Q: The target is a glycoside hydrolase family 19 catalytic domain-containing protein, possibly just one domain of it: MYGLVESKEIAHFLSQIGHESGFKSDSEKLYFSSSRMKQVYGCKGGKYNQLKDSCDLGQLRPKLWTNTSYYERNPENLANYVYANRMGNGDESSGDGYRYKGRGMIQLTGKDAYNNFTNVHNKNNPDDIQDFVANPDLLISSTQYGIESAFVFWFTKTGRPNRDINHFVKLKDLAKSGTVQEVTQLVNGGQNGYNDRKQRFNRLARLLGLDEE

The starting design is a 75-residue minibinder: MTEEEFKELSEEDIDEKVEDYIVEEGEEFPEIPTKGSERFNTFIELLKFLKEQGVKLSKEEAKEILREFKKDAKK

In silico complex, binder last:
């Protein structure tokens, strides 16, 4: 059903989930100091300058400055702001950001992802009907669901691995022959953590008899 | 095993532990521990899930996966 039949695909899958979760089926914590939350979520790009309390390229999320005490060290308030109106979540007041925070081996995030996992799981497991949109913490309380969600993500994710590709490709197919850079693009939507993902891939590749990058 | 014990697994320990969970086709997968090292138990859940999905891992491939889990436990 979720066959990872190629050694290169196995190496990519494990390198990506290792980076995303550290091989723990856990939830993201979102308990950040003011400086850390601004560094991670606050800026449009570039670096957060802690000494000046400023972003090199401007603020993406200005309420982290104007209402710092509401968000710092407050996972629920922070998640509801930074994940608002993204990934199928409602606005900040909906509570969806915290409700659908990252969980599981791939850090499944966002209402759309939890709904997709519910639909695919129920189609593939008619004897175990679940509602992960209603019960997102099942990914934490059941390591098996946490693992399954990573596979569902892997088998259903599509995207463009770089600007030279003019169509969407499936992550599962891309991972059979693709580069760490291309696979990271589909998993992360950018290149965050690329060096760690590449190092993990190369260790697994060497030991599985594959070419390193 | 405890998380501390997991972090300190020797290569001999890794070989032994992986062997306990490499099952032949048609054999029942062993009961998964519910206590002890979260990362070790997660590794075993992953092996079980892969077997249920028809993914065939050699003993050496499974050992490499466990080494990756161990490496993250030491971070």
């Amino acid at each position: 059903m979720y066959g990872l039949v190629e050694s290169k695909e196995i190496a990519h899958f494990l390198s990506q989930i290792g980076h995303e979760s550290g091989f723990k089926s856990d939830s993201e914590k979102l308990y950040f100091s003011s400086s850390r939350m601004k560094q991670v979520y606050g800026c449009k790009g570039g670096k957060y300058n802690q000494l000046k309390d400023s972003c090199d390229l401007g603020q993406l999320r200005p309420k982290l400055w104007t209402n710092t005490s509401y968000y710092e060290r407050n996972p629920e308030n922070l998640a509801n702001y930074v994940y608002a109106n993204r990934m199928g979540n409602g606005d900040e007041s909906s509570g969806d950001g915290y409700r659908y925070k990252g969980r599981g081996m791939i850090q499944l995030t966002g209402k759309d992802a939890y709904n997709n996992f519910t639909n695919v799981h129920n189609k593939n497991n008619p004897d175990d009907i679940q509602d992960f949109v209603a019960n997102p913490d099942l990914l934490i309380s059941s390591t098996q669901y946490g693992i399954e969600s990573a596979f569902v993500f892997w088998f259903t994710k599509t995207g463009r691995p770089n600007r030279d590709i003019n169509h969407f490709v499936k992550l599962k197919d891309l991972a059979k022959s693709g580069t760490v850079q291309e696979v990271t693009q589909l998993v992360n939507g950018g290149q965050n953590g690329y060096n760690d993902r590449k190092q993990r891939f190369n260790r697994l590749a060497r030991l599985l008899g594959l070419d390193e990058e | 095993m405890t998380e501390e014990e997991f972090k300190e697994l020797s290569e001999e320990d890794i070989d032994e532990k992986v062997e306990d969970y490499i099952v032949e086709e048609g054999e029942e997968f062993p009961e998964i521990p519910t206590k002890g090292s979260e990362r070790f138990n997660t590794f075993i859940e992953l092996l079980k899930f892969l077997k249920e999905q028809g993914v065939k891992l050699s003993k050496e491939e499974a050992k490499e996966i466990l080494r990756e889990f161990k490496k993250d436990a030491k971070k």

Where do they meet?

A: The binder's third and fourth helices cover a hydrophobic patch that includes the target's Leu14, Phe23, Ile147 and Phe151, bordered by its Lys24, Arg200 and Arg203. The structures are computed, and every effect on binding is a judgment drawn from a prediction model's assessment of the interface, not a measurement.

Q: In the binder's fourth helix, Lys71 rests against the target's Arg203. What does K71R do?

A: Computed binding goes up, and this variant becomes the incumbent, the design on which further replacements are made. Arg71 has the same positively charged neighbor, so the contacts leave the gain unexplained.

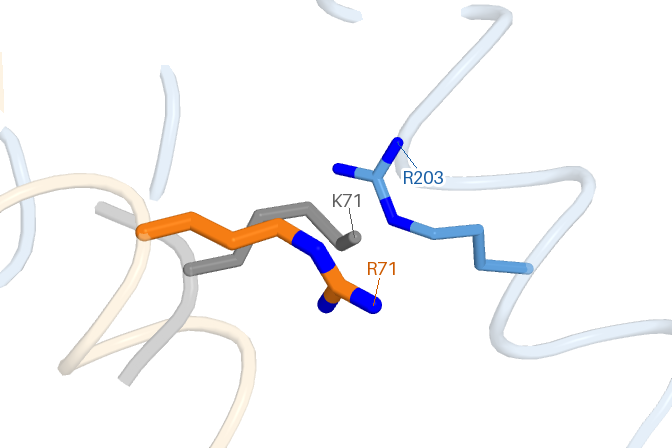
K71R beside the target's Arg203, with the old side chain gray, the new one orange and target residues blue. Here and below, any dashes link polar atoms that lie close in one sampled model; the description keeps to bonds found in a majority of the models.

Q: On the same helix, Asp72 touches the target's Gly22 and forms a salt bridge with its Arg200. What about D72H?

A: The predicted effect is strongly negative, and the binder can no longer be placed reliably. Losing the negative charge while adding bulk is a likely cause.

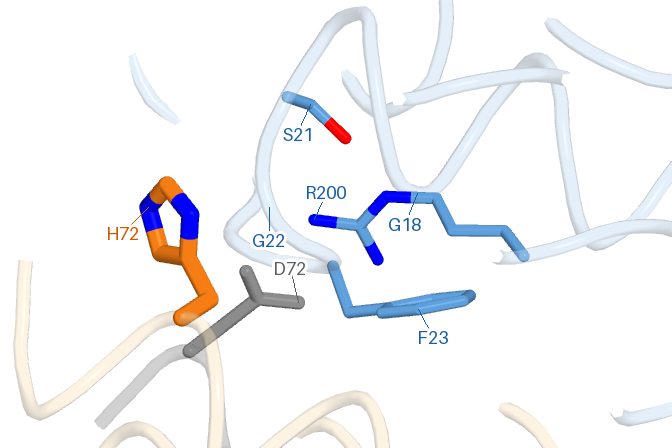
D72H with the target's Gly22, Phe23 and Arg200.

Q: And R71D, reversing the charge next to the target's Arg203?

A: It is predicted to be harmless but no better, so Arg71 stays. Asp71 finds no lasting partner. The binder's Glu64 gains a salt bridge to the target's Arg203 while its Lys75 loses one to the target's Asp196, changes that may cancel.

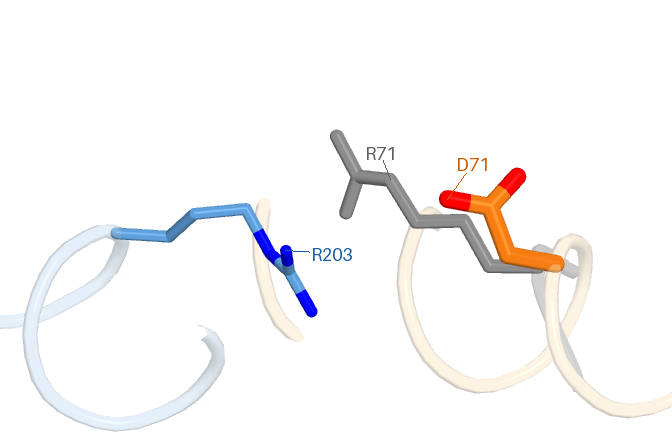
R71D with the target's Arg203.

Q: What if D72Y puts tyrosine in place of the aspartate paired with the target's Arg200?

A: Computed binding drops sharply, and no dependable bound arrangement emerges. A large neutral ring cannot supply the salt bridge, which this incumbent seems to rely on.

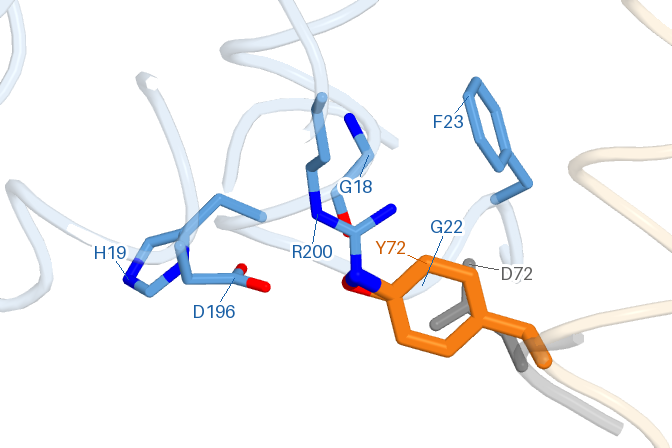
D72Y with the target's Gly18, Gly22, Phe23 and Arg200.

Q: Val55, in a binder loop, only grazes the target's Leu4 and Ile10. How does V55F fare?

A: The predicted effect is neutral, and valine is retained. Phenylalanine merely brushes the target's Leu4, so its extra surface apparently goes unused.

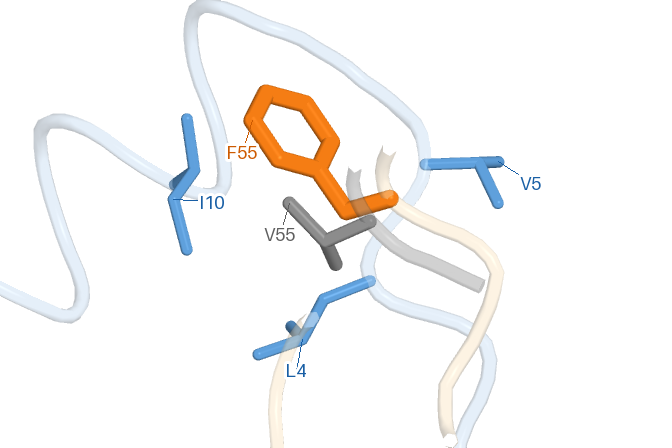
V55F with the target's Leu4, Val5 and Ile10.

Q: The binder's Glu45, in the third helix, touches the target's Thr143, while its loop residue Lys56 has no consistent partner. What do E45A and K56P do together?

A: The pair is predicted to be harmful and is dropped. Ala45 hardly reaches the target's Thr143 and Ile147. Reduced packing could be responsible, as could proline constraining the loop; this variant cannot separate them.

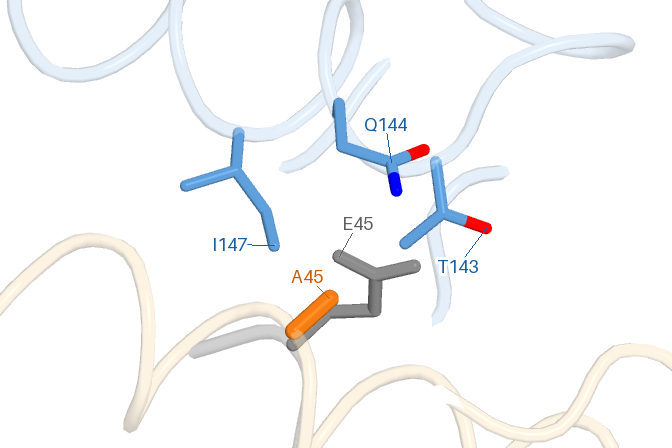
E45A with the target's Thr143, Gln144 and Ile147.

Q: Back at the binder's Asp72, beside the target's Gly22 and Arg200, what happens with D72W?

A: There is a large fall in computed binding, and the binder's placement becomes uncertain. As with histidine and tyrosine, a ring seems a poor exchange for the small, charged carboxylate.

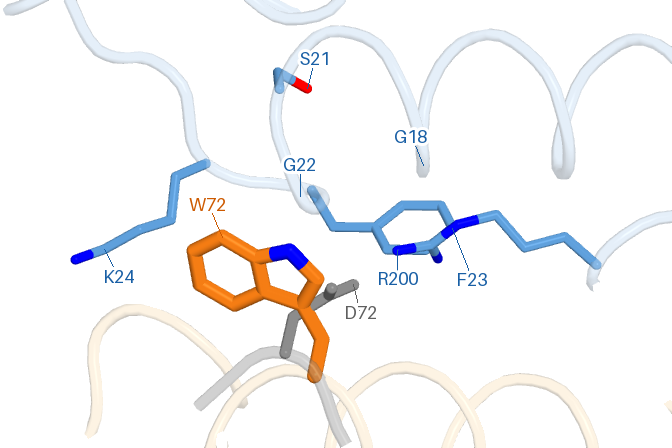
D72W with the target's Gly22, Phe23 and Arg200.

Q: The binder's Glu45 meets the target's Thr143, and its Glu68, in the fourth helix, lies against the target's Phe23 and pairs with Arg203. What about E45I with E68R?

A: Together they are predicted to be very harmful, leaving no trustworthy model of the complex. Arg68 would turn a salt bridge into repulsion, which makes it the natural suspect, but neither replacement is tested alone.

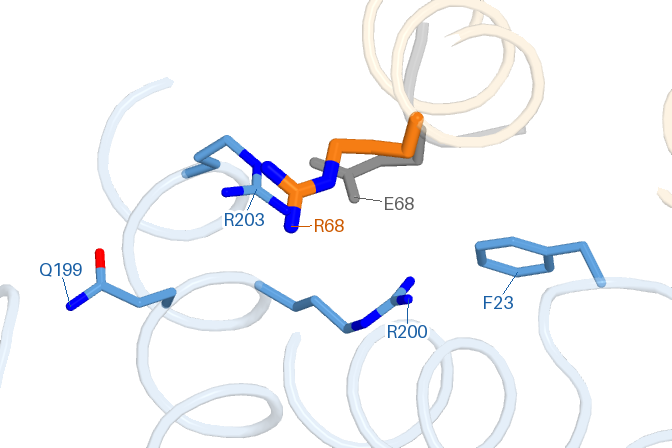
E68R, laid onto the earlier design's pose, with the target's Phe23, Arg200 and Arg203.

Q: Also in the fourth helix, Glu61 contacts the target's Leu208, and Phe69 the target's Phe23. How do E61Q and F69I do?

A: The predicted effect is positive, and both enter the incumbent. Gln61 reaches the target's Leu207 as well as Leu208, while Ile69 keeps the Phe23 contact.

The third helix adjusts too. Its Glu38 hydrogen-bonds to the backbone of the target's Ser25, its Glu45 reaches the target's Gln144, and its Thr42 trades the target's Thr143 for Phe23. A smaller residue at 69 may let the helices settle differently, though this variant alone cannot assign the credit.

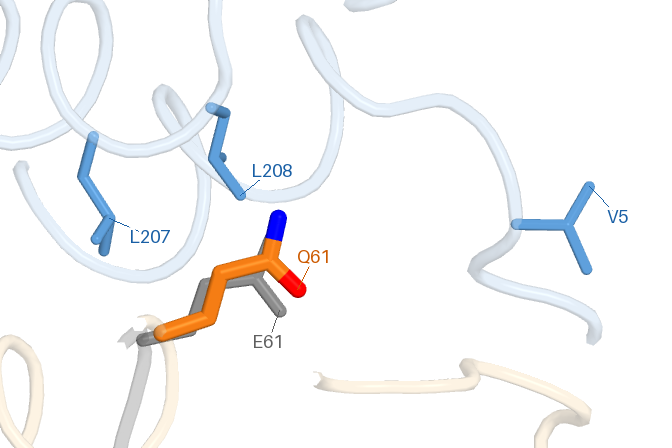
E61Q with the target's Val5, Leu207 and Leu208.

Q: The binder's Glu45 now lies against the target's Thr143, Gln144 and Ile147. What does E45L do?

A: Computed binding rises, so Leu45 is carried forward. It has the same neighbors, and probably suits them by covering Ile147 without burying a charge. The binder's Thr42 also gains a hydrogen bond to the backbone of the target's Phe23, a residue that the binder's Asp72 now touches.

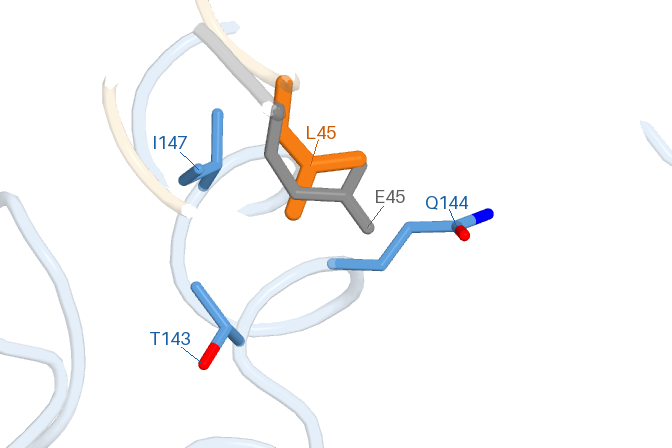
E45L with the target's Thr143, Gln144 and Ile147.

Q: And I69L, swapping one isomer for another against the target's Phe23?

A: It is predicted to be harmful, and Ile69 stays. Leucine still touches Phe23, but the binder's Thr42 loses its packing and hydrogen bond there, and its Leu46 parts from the target's Ile17. Branching at 69 appears to influence how the neighboring helix sits.

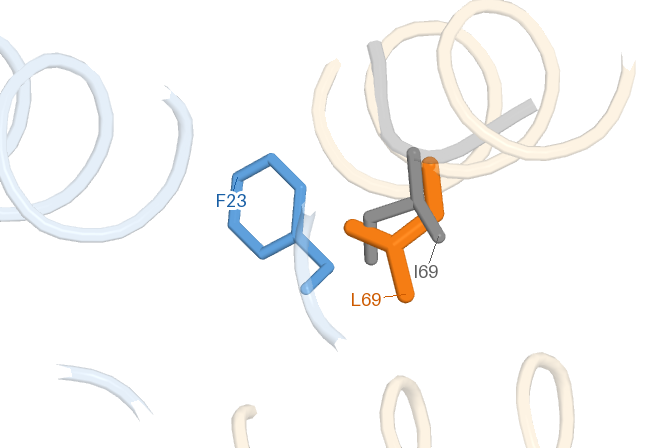
I69L with the target's Phe23.

Q: The binder's Arg71 still leans on the target's Arg203. What about R71L?

A: Computed binding holds level, leaving the incumbent unchanged. Leucine keeps the contact without the repulsion. Since aspartate also matches arginine, positive charge seems unnecessary here.

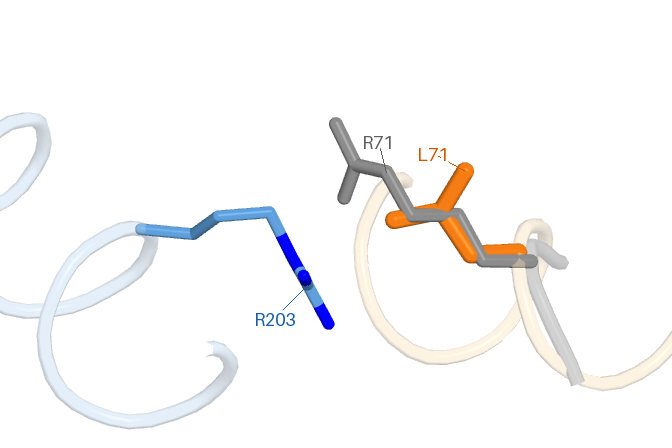
R71L with the target's Arg203.

Q: Phe49, in the third helix, spans the target's Gln144, Ile147, Glu148 and Phe151. What is the effect of F49I?

A: The predicted effect is negative, so phenylalanine remains. Ile49 reaches only the target's Ile147 and Phe151. The binder's Leu46 and Gln53 also lose touch with the target's Ile17 and Phe151, respectively. Isoleucine is probably too small to cover this stretch of helix.

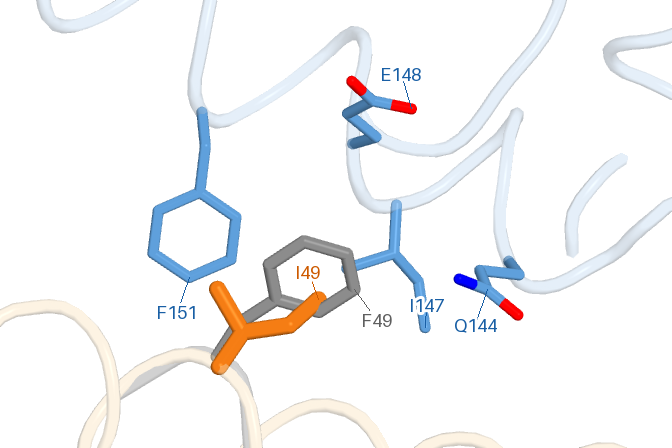
F49I with the target's Gln144, Ile147, Glu148 and Phe151.

Q: Next door, the binder's Leu50 touches the target's Phe151. How does L50F fare?

A: It is predicted to be helpful and joins the incumbent. Phe50 keeps that contact and extends to the target's Ile10, Phe13 and Leu14. The ring likely fills hydrophobic space between target helices that leucine leaves open.

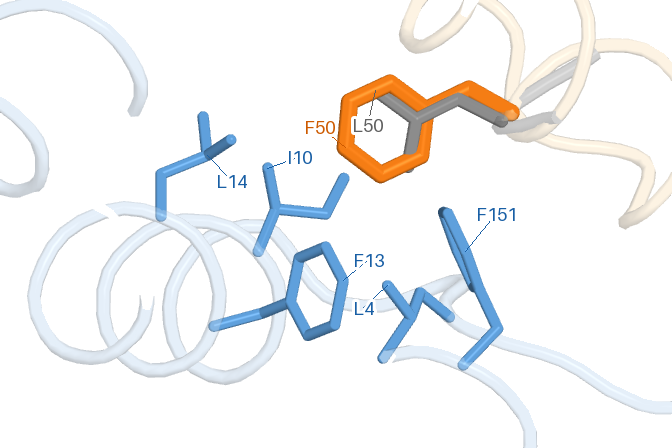
L50F with the target's Ile10, Phe13, Leu14 and Phe151.

Q: The binder's Gln61 now contacts the target's Leu208 and Asp211. What if Q61E restores the glutamate?

A: Computed binding is about the same, and Gln61 is kept. Glu61 retains only the Leu208 contact. This points to F69I as the source of the earlier joint gain, although the surrounding design has since changed.

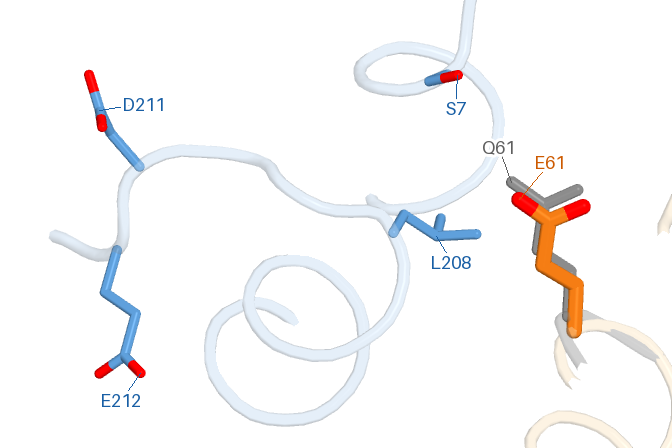
Q61E with the target's Leu208, Asp211 and Glu212.

Q: And Q61H, replacing that same glutamine beside the target's Leu208 and Asp211?

A: It too is predicted to be harmless, without displacing the incumbent. Histidine touches Leu208 but not Asp211, and the binder's Leu46 loses the target's Leu14. Position 61 seems tolerant, perhaps because every residue tried there reaches Leu208.

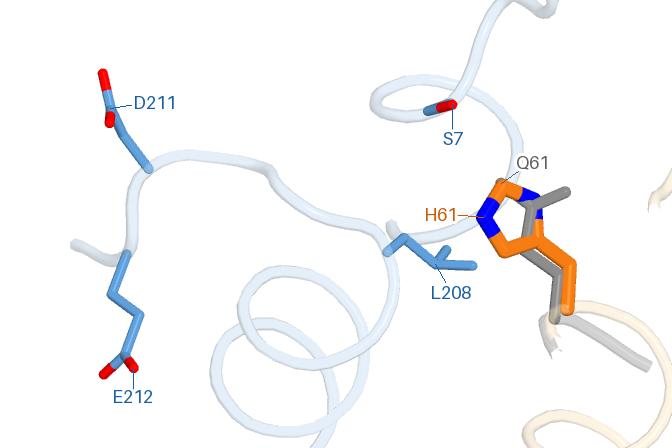
Q61H with the target's Leu208, Asp211 and Glu212.

Q: In this incumbent, Asp72 touches the target's Gly22 and Phe23 and still pairs with Arg200. What does D72Y do in this setting?

A: Computed binding goes down, and Asp72 stays. This time the binder keeps a defined position. Tyrosine lies against the target's Gly18, Gly22, Phe23 and Arg200, hydrogen-bonding to Arg200 and the Gly18 backbone, while the binder's Glu68 loses its Phe23 contact. The added contacts apparently do not repay the salt bridge, though better packing elsewhere may cushion the loss.

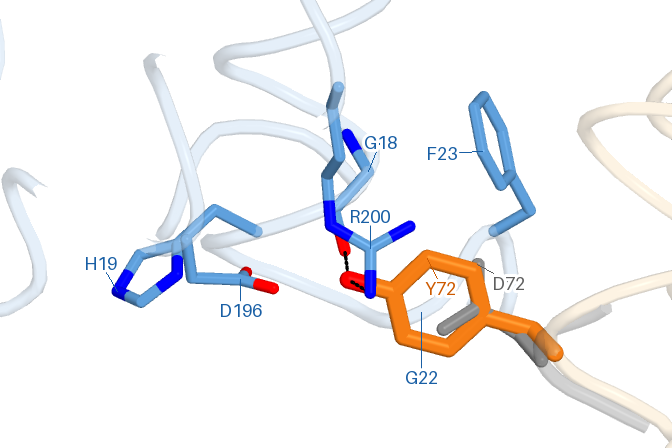
D72Y with the target's Gly18, Gly22, Phe23 and Arg200.

Q: Arg39, in the third helix, hydrogen-bonds to the backbone of the target's Gly22 and sits against its similarly charged Lys24. What about R39W?

A: The predicted effect is neutral, so arginine remains. Tryptophan keeps the hydrogen bond and touches the target's Phe23 and Lys24, while the binder's Glu3 gains a salt bridge to that lysine. Why this brings no net gain is unclear from the contacts.

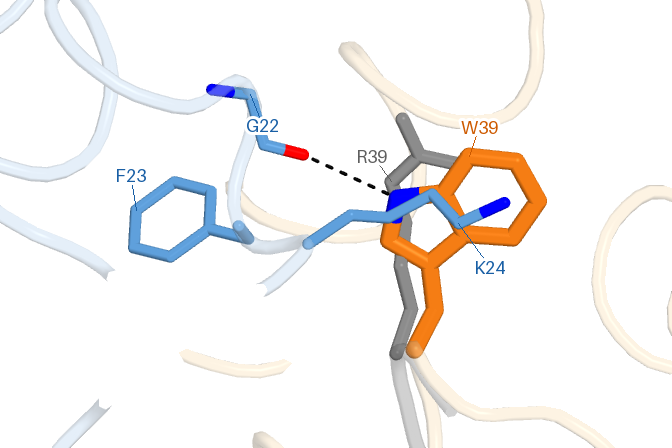
R39W with the target's Gly22, Phe23 and Lys24.

Q: Which design comes out best overall?

A: The one carrying E45L, L50F, E61Q, F69I and K71R. Its computed binding is far better than the starting design's, and its interface is modelled with confidence. Its sequence is: MTEEEFKELSEEDIDEKVEDYIVEEGEEFPEIPTKGSERFNTFILLLKFFKEQGVKLSKEQAKEILREIKRDAKK

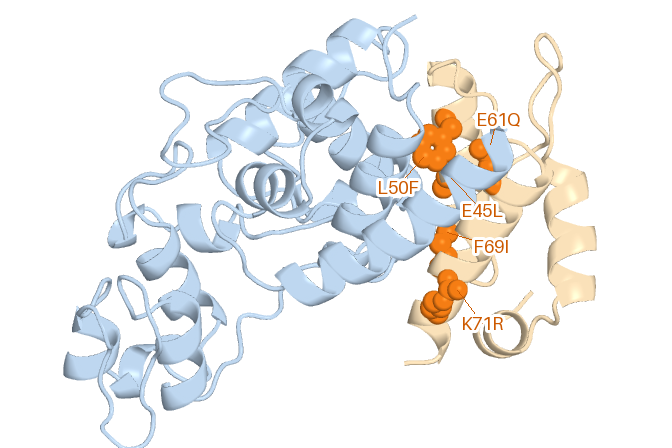
The whole final complex, with the target pale blue, the binder pale orange and side chains that differ from the start as orange spheres.

Q: What does this target want from a binder?

A: The predictions favor a well-filled hydrophobic face on the binder's third helix: leucine at 45 against the target's Ile147, and phenylalanines at 49 and 50 around its Phe151, with the latter reaching Ile10, Phe13 and Leu14. At binder position 69, facing the target's Phe23, they favor isoleucine over leucine and probably over phenylalanine.

They also favor acidic partners for the target's Arg200 and Arg203: aspartate at binder position 72 and, less certainly, glutamate at 68. Binder positions 39, 55, 61 and 71 are more permissive, though arginine outranks lysine at 71. The changes to avoid, on these predictions, are a ring at 72, trimming 49 to isoleucine and probably a positive charge at 68.